Side-chain swaps in an antibody Fv against mannose-6-phosphate isomerase

The target, mannose-6-phosphate isomerase: MKNDNFRTALWTGKFLQLTLMSIEDEIGVEMHPNLDQFIRLEQGEGIIMMGDSRDNLNFRRKVRDAYAIIIPAGIWHNLINTGREPIKLYSIYAPPQHPWGTVHETREDAEENH

The starting heavy-chain and light-chain variable domains: VH: EVQLVESGGGLVQPGGSLRLSCAASGFTFDDYHMNWVRQAPGKGLEWVSYINDSGGSTYYADSVKGRFTISRDNAKNSLYLQMNSLRAEDTAVYYCARDLWDFDPDKFGLGFAYWGQGTLVTVSS VL: DIVMTQSPLSLPVTPGEPASISCRSSQSVLKGNYFNFFDWYLQKPGQSPQLLIYLGSKRFSGVPDRFSGSGSGTDFTLKISRVEAEDVGVYYCMQYLSGYTFGQGTRLEIK

Backbone model:
């Protein structure tokens, strides 16, 4: 599946939501209090950052294609692209996070929904 | 031990062509992005070209776009630079360089951790 | 394009004395407010360049602890606490946030 949008909600069910993402610079600092998130990188490399507050992302690990990341509910996180190519990933939210059919062409579009 | 050995340099006339090779050993070649960096005699360093680990993505300095082609053969642990329409300003020592990737979580980035010895290209009429 | 400007371009030092080299970028090289996409390299006479400092401040494997890097965003400094004869060469800064750009080089010499 090809995706060049920052986020495309490909499928939304009662219990799971599948999204595709293309990350040129970063996802942006965020936290989801009532869901867990799974991420699988398909292309690229970066640093996953996690922590107890938006200002203290002290857990940091290198990730690249074929890596998986689990982000528990309530954990602040960001994914920074440290490579030359966009990071391509898919993510599963349990339960769904974004409205059905969401498309954010850019990170700025996603941030405007705040 | 990481080793990078360039070859294929020499004397060539303006408008000519030359192909450089870089033989890699001591690491899993297809895990790493590779670069060419050049240095004109008595001058500083200039980045020339980048190729990602799979060979699917390439980038070039403006000074060489359309004339140079970077490629790799991961089965042969080899990096190449095809140089066409050569000019006097292409005269330089050409280095191949490997990125900084490592299992150490603190070692990342696109910098040039390992360099070959270089091969001299002289373009003169 | 991000321009990297080094100062000084020539640095004569007495062995055992400290040395300091500055590099300024025309725009910030800080990725996502977290990581400086900035390195320091040394090219000794007759040799290939070697990585000294990556991500602005981290010493590469095998680099003596007399070398230290500091700074963030646009202003970076390489310090050598006590210069040794083997430190002679040309020092280059480089950014890789946007393309790859080296500074002009700083030639460190024993006076």
């Amino acid at each position: 599946m090809k995706n060049d949008n920052f986020r495309t909600a490909l499928w939304t069910g009662k219990f799971l939501q599948l999204t595709l993402m293309s990350i040129e610079d970063e996802i942006g600092v965020e936290m989801h209090p009532n869901l867990d998130q799974f991420i699988r990188l398909e292309q690229g490399e970066g640093i996953i950052m996690m922590g107890d507050s938006r200002d203290n992302l002290n857990f940091r690990r290198k990730v690249r294609d074929a890596y998986a990341i689990i982000i528990p509910a309530g954990i602040w996180h960001n994914l920074i692209n440290t490579g030359r190519e966009p990071i391509k990933l898919y993510s599963i939210y349990a339960p769904p996070q974004h409205p059905w059919g969401t498309v954010h062409e850019t990170r700025e579009d996603a941030e405007e929904n705040h | 031990e990481v080793q990078l050995v360039e070859s294929g340099g020499g004397l060539v006339q303006p408008g000519g062509s030359l192909r450089l090779s870089c033989a890699a050993s001591g690491f899993t070649f297809d895990d790493y992005h590779m670069n060419w960096v050049r240095q004109a005699p008595g001058k500083g360093l200039e980045w020339v070209s980048y190729i990602n680990d799979s060979g699917g993505s390439t980038y070039y300095a403006d000074s060489v776009k359309g004339r140079f082609t970077i490629s790799r053969d991961n089965a042969k642990n080899s990096l190449y630079l095809q140089m066409n329409s050569l000019r006097a300003e292409d005269t330089a020592v050409y280095y191949c360089a490997r990125d900084l990737w490592d299992f150490d979580p603190d070692k990342f980035g696109l910098g040039f951790a390992y360099w070959g010895q270089g091969t001299l290209v002289t373009v003169s009429s | 394009d991000i321009v990297m400007t080094q100062s000084p371009l020539s640095l004569p030092v007495t062995p055992g004395e400290p040395a300091s080299i500055s590099c300024r970028s025309s725009q910030s090289v800080l990725k996502g407010n977290y990581f400086n996409f900035f390195d320091w390299y040394l090219q000794k006479p007759g040799q290939s360049p070697q990585l000294l400092i990556y991500l602005g401040s981290k010493r590469f494997s095998g680099v003596p602890d007399r070398f230290s890097g500091s700074g963030s965003g646009t202003d970076f400094t390489l310090k050598i606490s006590r210069v040794e004869a083997e430190d002679v060469g040309v020092y280059y800064c480089m950014q890789y946030l946007s393309g790859y750009t080296f500074g002009q080089g700083t030639r460190l010499e024993i006076k």

The site combined target strands, bearing E45, I47, M49, K62, R64 and I80, with loops that included E24–E26, D65 and T82–E85. The heavy-chain loops lay mainly against its charged residues, while the first light-chain loop covered the hydrophobic I47, M49 and I80. Residues are numbered sequentially along each chain, not by an antibody convention.

Every structure and binding outcome here was computed, not measured. Each variant was built on the best design so far, the incumbent, and compared with it.

1. The first swap was heavy-chain L110→N, at a CDR-H3 leucine that rested on target G83 and R84. The variant was predicted to tie with the incumbent on affinity and was not kept. Asparagine stayed against R84 and hydrogen-bonded to target E45, perhaps offsetting the lost packing on G83.

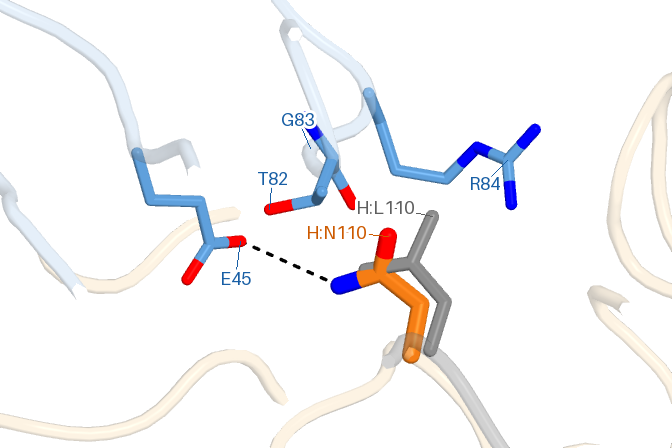
Heavy-chain L110→N near target E45, G83 and R84, with the old side chain gray, the new one orange and target residues blue. Here and below, any dashes link polar atoms that lie close in one sampled model; the text follows the consensus of the predictions, so the two can differ.

2. Light-chain K31→S shortened a CDR-L1 lysine that lay against target I80. The swap was predicted to reduce affinity sharply. No reliable binding arrangement emerged, so the cause was uncertain, but serine offered neither a long stem for I80 nor a positive charge for the nearby acidic loop.

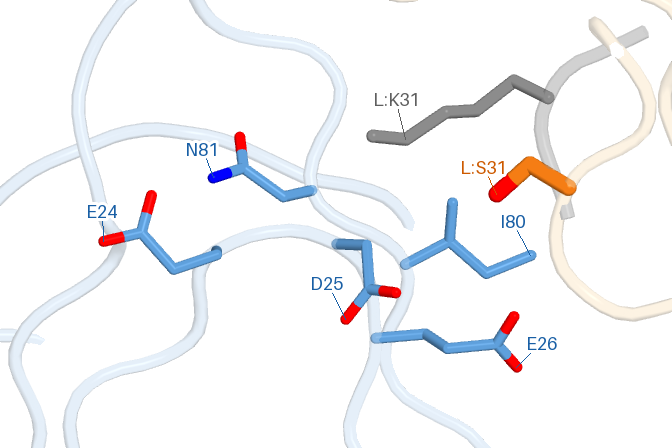
Light-chain K31→S with target E24, D25, E26 and I80.

3. Light-chain K31→Y replaced the same lysine on target I80 with an aromatic residue. This likely made a much looser binder than the incumbent. Again the complex could not be modelled with confidence. Bulk alone apparently could not stand in for a flexible, positively charged side chain.

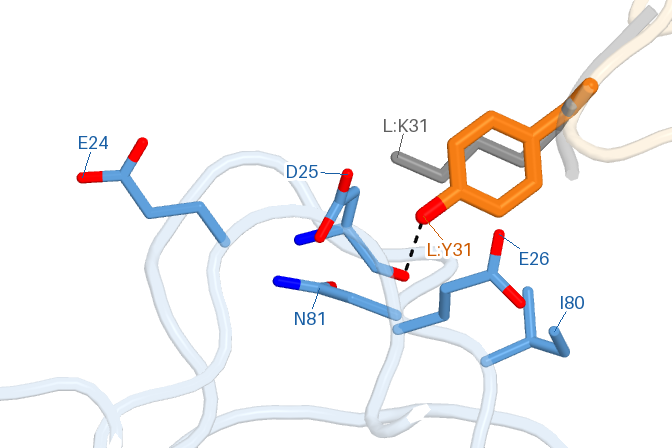
Light-chain K31→Y with target E24, D25, E26 and I80.

4. Heavy-chain F108→K altered a CDR-H3 phenylalanine that contacted target I47, K62 and T82. The variant lost heavily to the incumbent on predicted affinity, and its placement was uncertain. Plausibly, it had removed a broad hydrophobic surface from I47 while bringing a like charge toward K62.

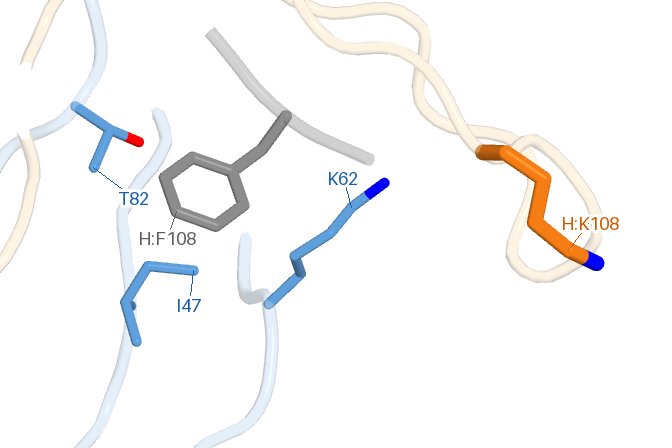
Heavy-chain F108→K, laid onto the earlier design's pose, with target I47, K62 and T82.

5. Heavy-chain D53→K reversed a charge in CDR-H2, where aspartate formed a salt bridge with target R64 but sat close to target D65. The swap boosted predicted affinity, and the variant became the incumbent. Lysine bridged to D65 and lay along R64 despite their like charges. Since each residue had both an attractive and a repulsive neighbour, the gain may have come from the added packing or better geometry.

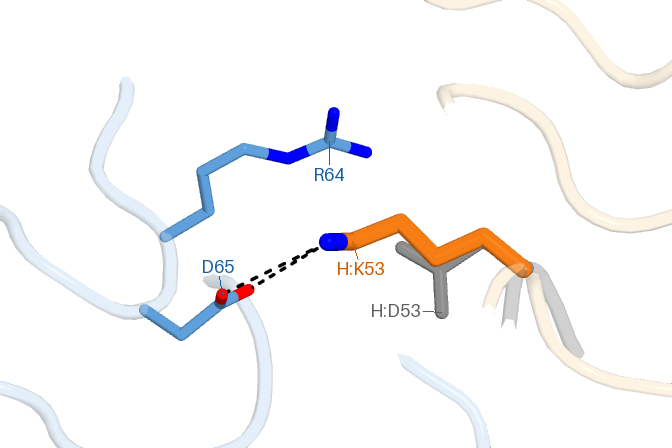
Heavy-chain D53→K with target R64 and D65.

6. Heavy-chain P105→D replaced a CDR-H3 proline that only grazed target K62. The result was likely a tighter binder, and it became the incumbent. Aspartate engaged K62 through both a salt bridge and a backbone hydrogen bond, a probable source of the gain. Heavy-chain F103 also reached target R64, while heavy-chain D104 lost its backbone bond to K62 and heavy-chain K53 its packing on R64.

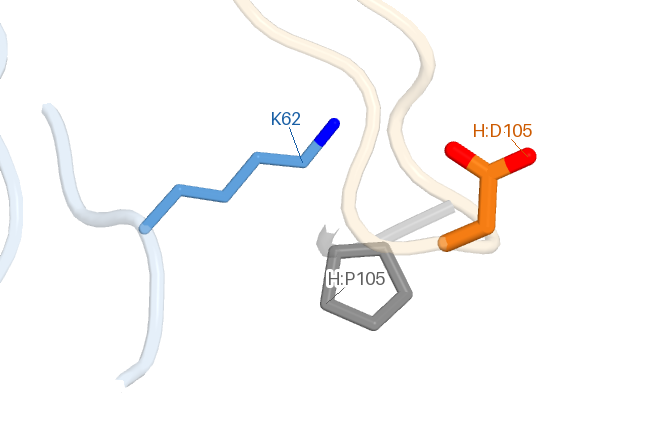
Heavy-chain P105→D with target K62.

7. Four heavy-chain swaps came together: H33→N, K53→R, K107→L and L110→N. On the target, H33 had hydrogen-bonded to E45, K53 had paired with D65, K107 had made a backbone bond to K62, and L110 had covered G83 and R84. The variant lost to the incumbent on predicted affinity. The replacements preserved most of these contacts, and N110 again traded G83 for E45. Heavy-chain D99 now lay near E45, a possible repulsion, but no single swap could be blamed.

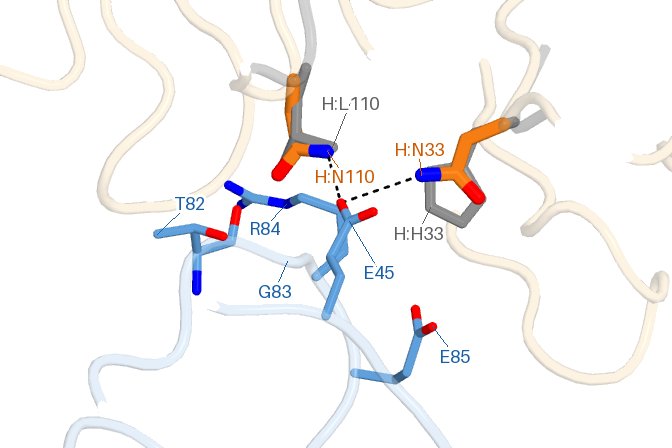
Heavy-chain L110→N and H33→N with target E45, G83 and R84.

8. Light-chain K31→R exchanged the lysine, which in the incumbent formed a salt bridge with target D25 besides touching I80. The swap left predicted affinity about the same and was not kept. Arginine lay against both residues and hydrogen-bonded to the backbone of target N81, though the salt bridge was gone. Its length and positive charge presumably made it an adequate substitute.

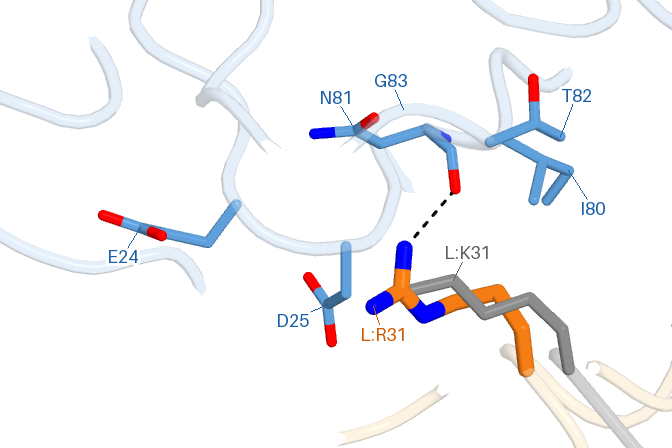
Light-chain K31→R with target D25, I80 and N81.

9. Heavy-chain L110→Y put a larger side chain in place of the leucine on target G83 and R84. It likely made a looser binder than the incumbent. Tyrosine kept both contacts and added hydrogen bonds to target E45 and the R84 backbone, so its own contacts did not explain the loss. Heavy-chain W101 came away from target R64, hinting that the ring disturbed the loop.

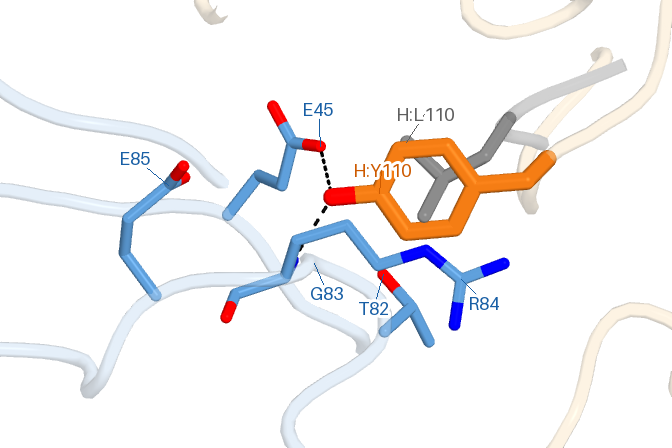
Heavy-chain L110→Y with target E45, G83 and R84.

10. Light-chain F35→L, L97→M, G99→D and Y100→W were made together. F35 had covered target I47 and I80; at target R84, L97 had made glancing contact, G99 a backbone hydrogen bond and Y100 a packing contact. The variant tied with the incumbent on predicted affinity and was set aside. L35 only brushed the isoleucines, while the other three kept their predecessors' contacts. Small gains and losses may have cancelled.

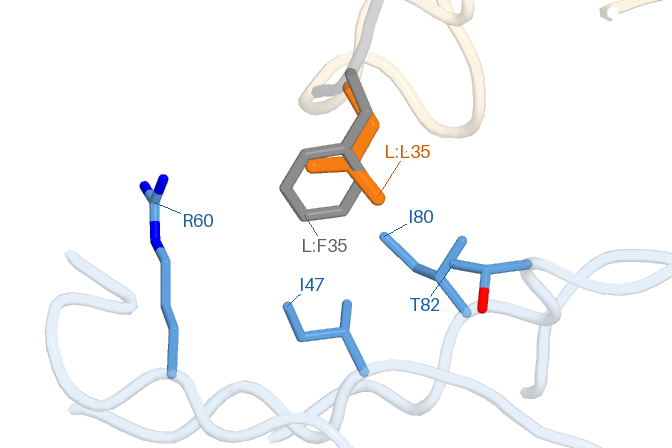
Light-chain F35→L with target I47, I80 and T82.

11. Heavy-chain F108→L shrank the side chain that, in the incumbent, sat on target I47 and T82. The swap reduced predicted affinity. Leucine held I47 and touched target K62 but no longer reached T82, and several neighbouring CDR-H3 contacts rearranged. The loss was milder than with lysine, suggesting that hydrophobic character helped and that the full ring fitted better still.

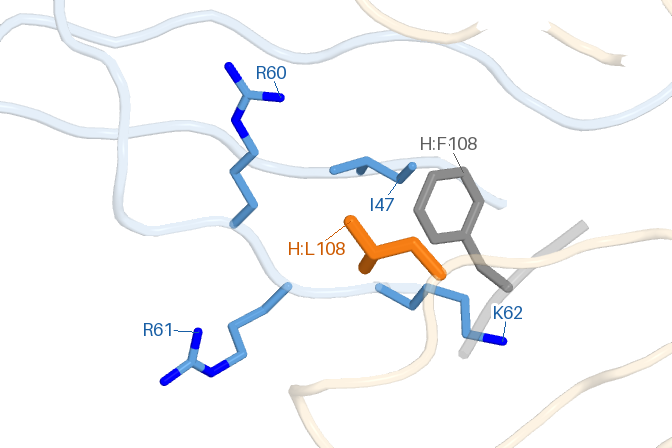
Heavy-chain F108→L with target I47, R60 and K62, the old binder laid onto the new pose.

12. Heavy-chain L110→P introduced a backbone constraint where leucine met target G83 and R84. This likely loosened binding relative to the incumbent. Proline retained only R84, without the compensating bond to target E45 that asparagine had made, and heavy-chain Y50 lost a hydrogen bond to target E85. Its short, rigid ring may have suited the loop poorly.

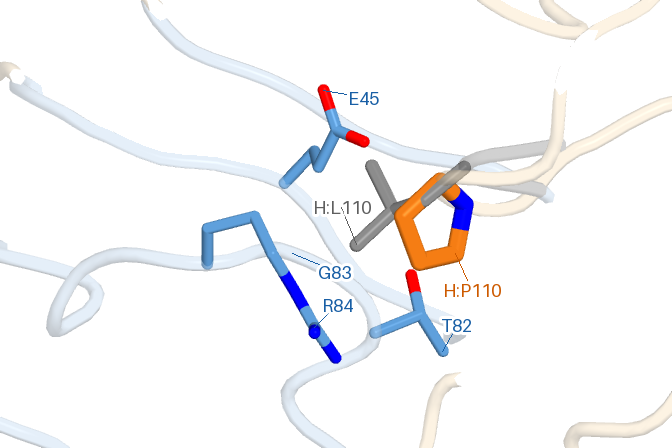
Heavy-chain L110→P with target E45, G83 and R84.

13. Heavy-chain Y32→V was combined with light-chain K31→R, G32→A and K58→N. Y32 and K58 had no persistent target contact, K31 had engaged target D25 and I80, and G32 had skimmed target E26. The variant beat the incumbent on predicted affinity, and all four swaps were carried forward. R31 repeated its earlier contacts, A32 nestled against E26 and I80, and V32 and N58 still had no lasting contact. Since K31→R alone had tied, alanine's added methyl was a plausible contributor, but it was never tested separately.

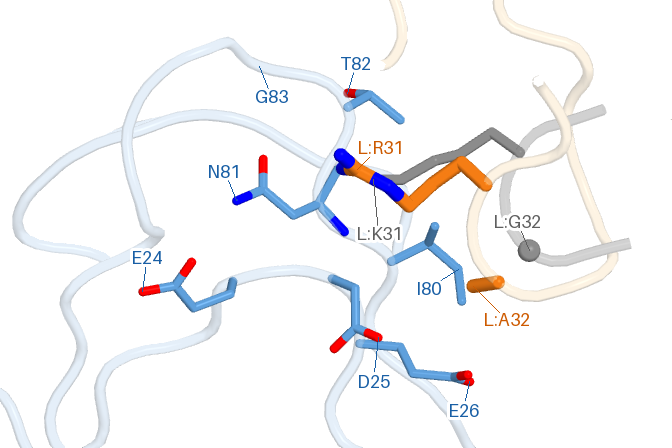
Light-chain K31→R and G32→A with target D25, E26, I80 and N81.

14. Light-chain R31→E reversed the charge of the arginine that lay on target D25 and I80 and bonded to the N81 backbone. The swap lowered predicted affinity. Glutamate kept only faint contact with all three, probably because the acidic loop repelled it. Of the residues tried here, only the long, positive ones had served well.

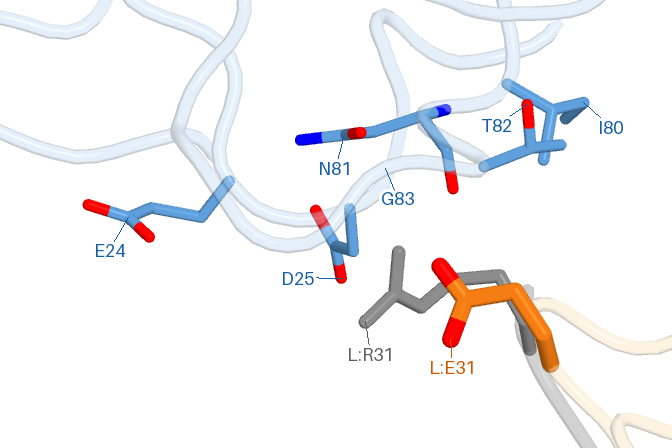
Light-chain R31→E with target D25, I80 and N81.

15. Heavy-chain L110→F substituted a nonpolar ring for the leucine on target G83 and R84. It likely made a far looser binder than the incumbent. Phenylalanine lay against target I47 and T82 instead, and heavy-chain Y50 lost its hold on target E85. The ring seemed too bulky for the original niche and, unlike tyrosine, had no hydroxyl to bond with target E45.

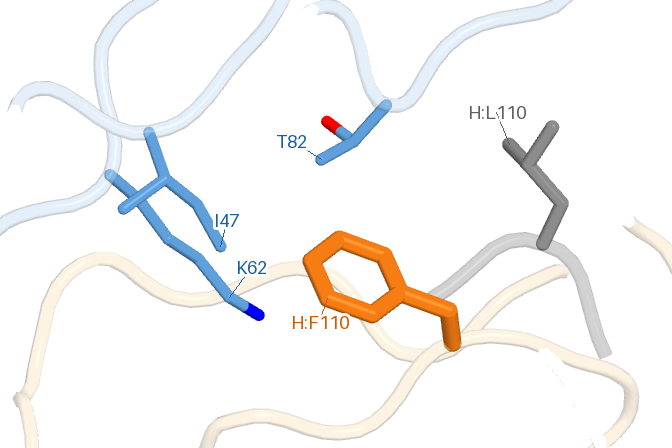
Heavy-chain L110→F with target I47, K62 and T82, the old binder laid onto the new pose.

16. Light-chain F37→T trimmed a CDR-L1 phenylalanine that rested on target T82. The variant lost to the incumbent on predicted affinity. Threonine made no lasting target contact, and light-chain R31 slipped off target D25 and I80. The ring may therefore have both covered T82 and supported its own loop.

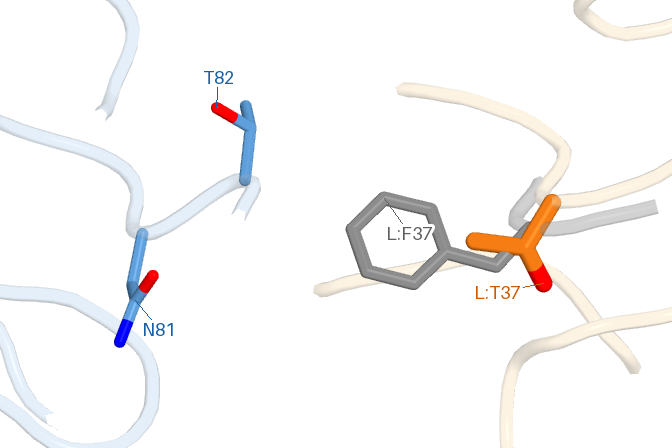
Light-chain F37→T with target N81 and T82.

The best design overall was variant 13, predicted with a confident interface to bind far better than the start. It carried heavy-chain Y32→V, D53→K and P105→D, with light-chain K31→R, G32→A and K58→N.

Its sequences: VH: EVQLVESGGGLVQPGGSLRLSCAASGFTFDDVHMNWVRQAPGKGLEWVSYINKSGGSTYYADSVKGRFTISRDNAKNSLYLQMNSLRAEDTAVYYCARDLWDFDDDKFGLGFAYWGQGTLVTVSS VL: DIVMTQSPLSLPVTPGEPASISCRSSQSVLRANYFNFFDWYLQKPGQSPQLLIYLGSNRFSGVPDRFSGSGSGTDFTLKISRVEAEDVGVYYCMQYLSGYTFGQGTRLEIK

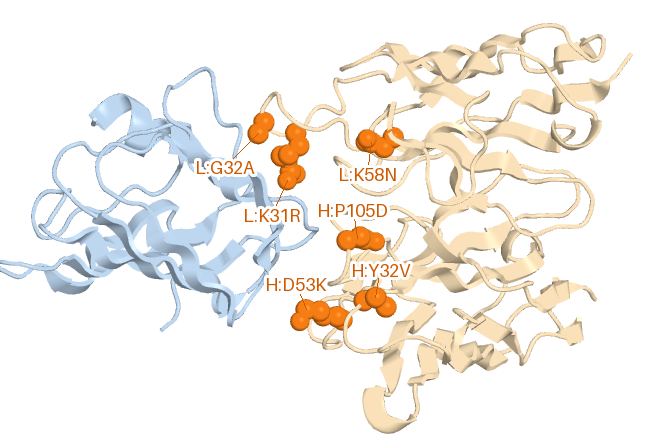
The final complex, with the target pale blue, the binder pale orange and side chains differing from the start as orange spheres.

The predictions favored aromatic cover for target I47, M49, I80 and T82, supplied by heavy-chain F108 and light-chain Y34, F35 and F37. Shrinking F108 or F37 was costly, whereas leucine at light-chain 35 was tolerated in combination. Around this patch they favored matched charges: aspartate at heavy-chain 105 for target K62, lysine at heavy-chain 53 for target D65, and lysine or arginine at light-chain 31 between target D25 and I80, possibly aided by alanine at light-chain 32.

Target R84 was enclosed by heavy-chain Y50, Y59 and L110 and light-chain Y100, with heavy-chain 110 best filled by a medium-sized residue, leucine or asparagine. The predictions argued against aromatics or proline there, lysine at heavy-chain 108, and serine, tyrosine or glutamate at light-chain 31. Extra hydrogen bonds did not by themselves raise predicted affinity; the side chain apparently also had to fit its space.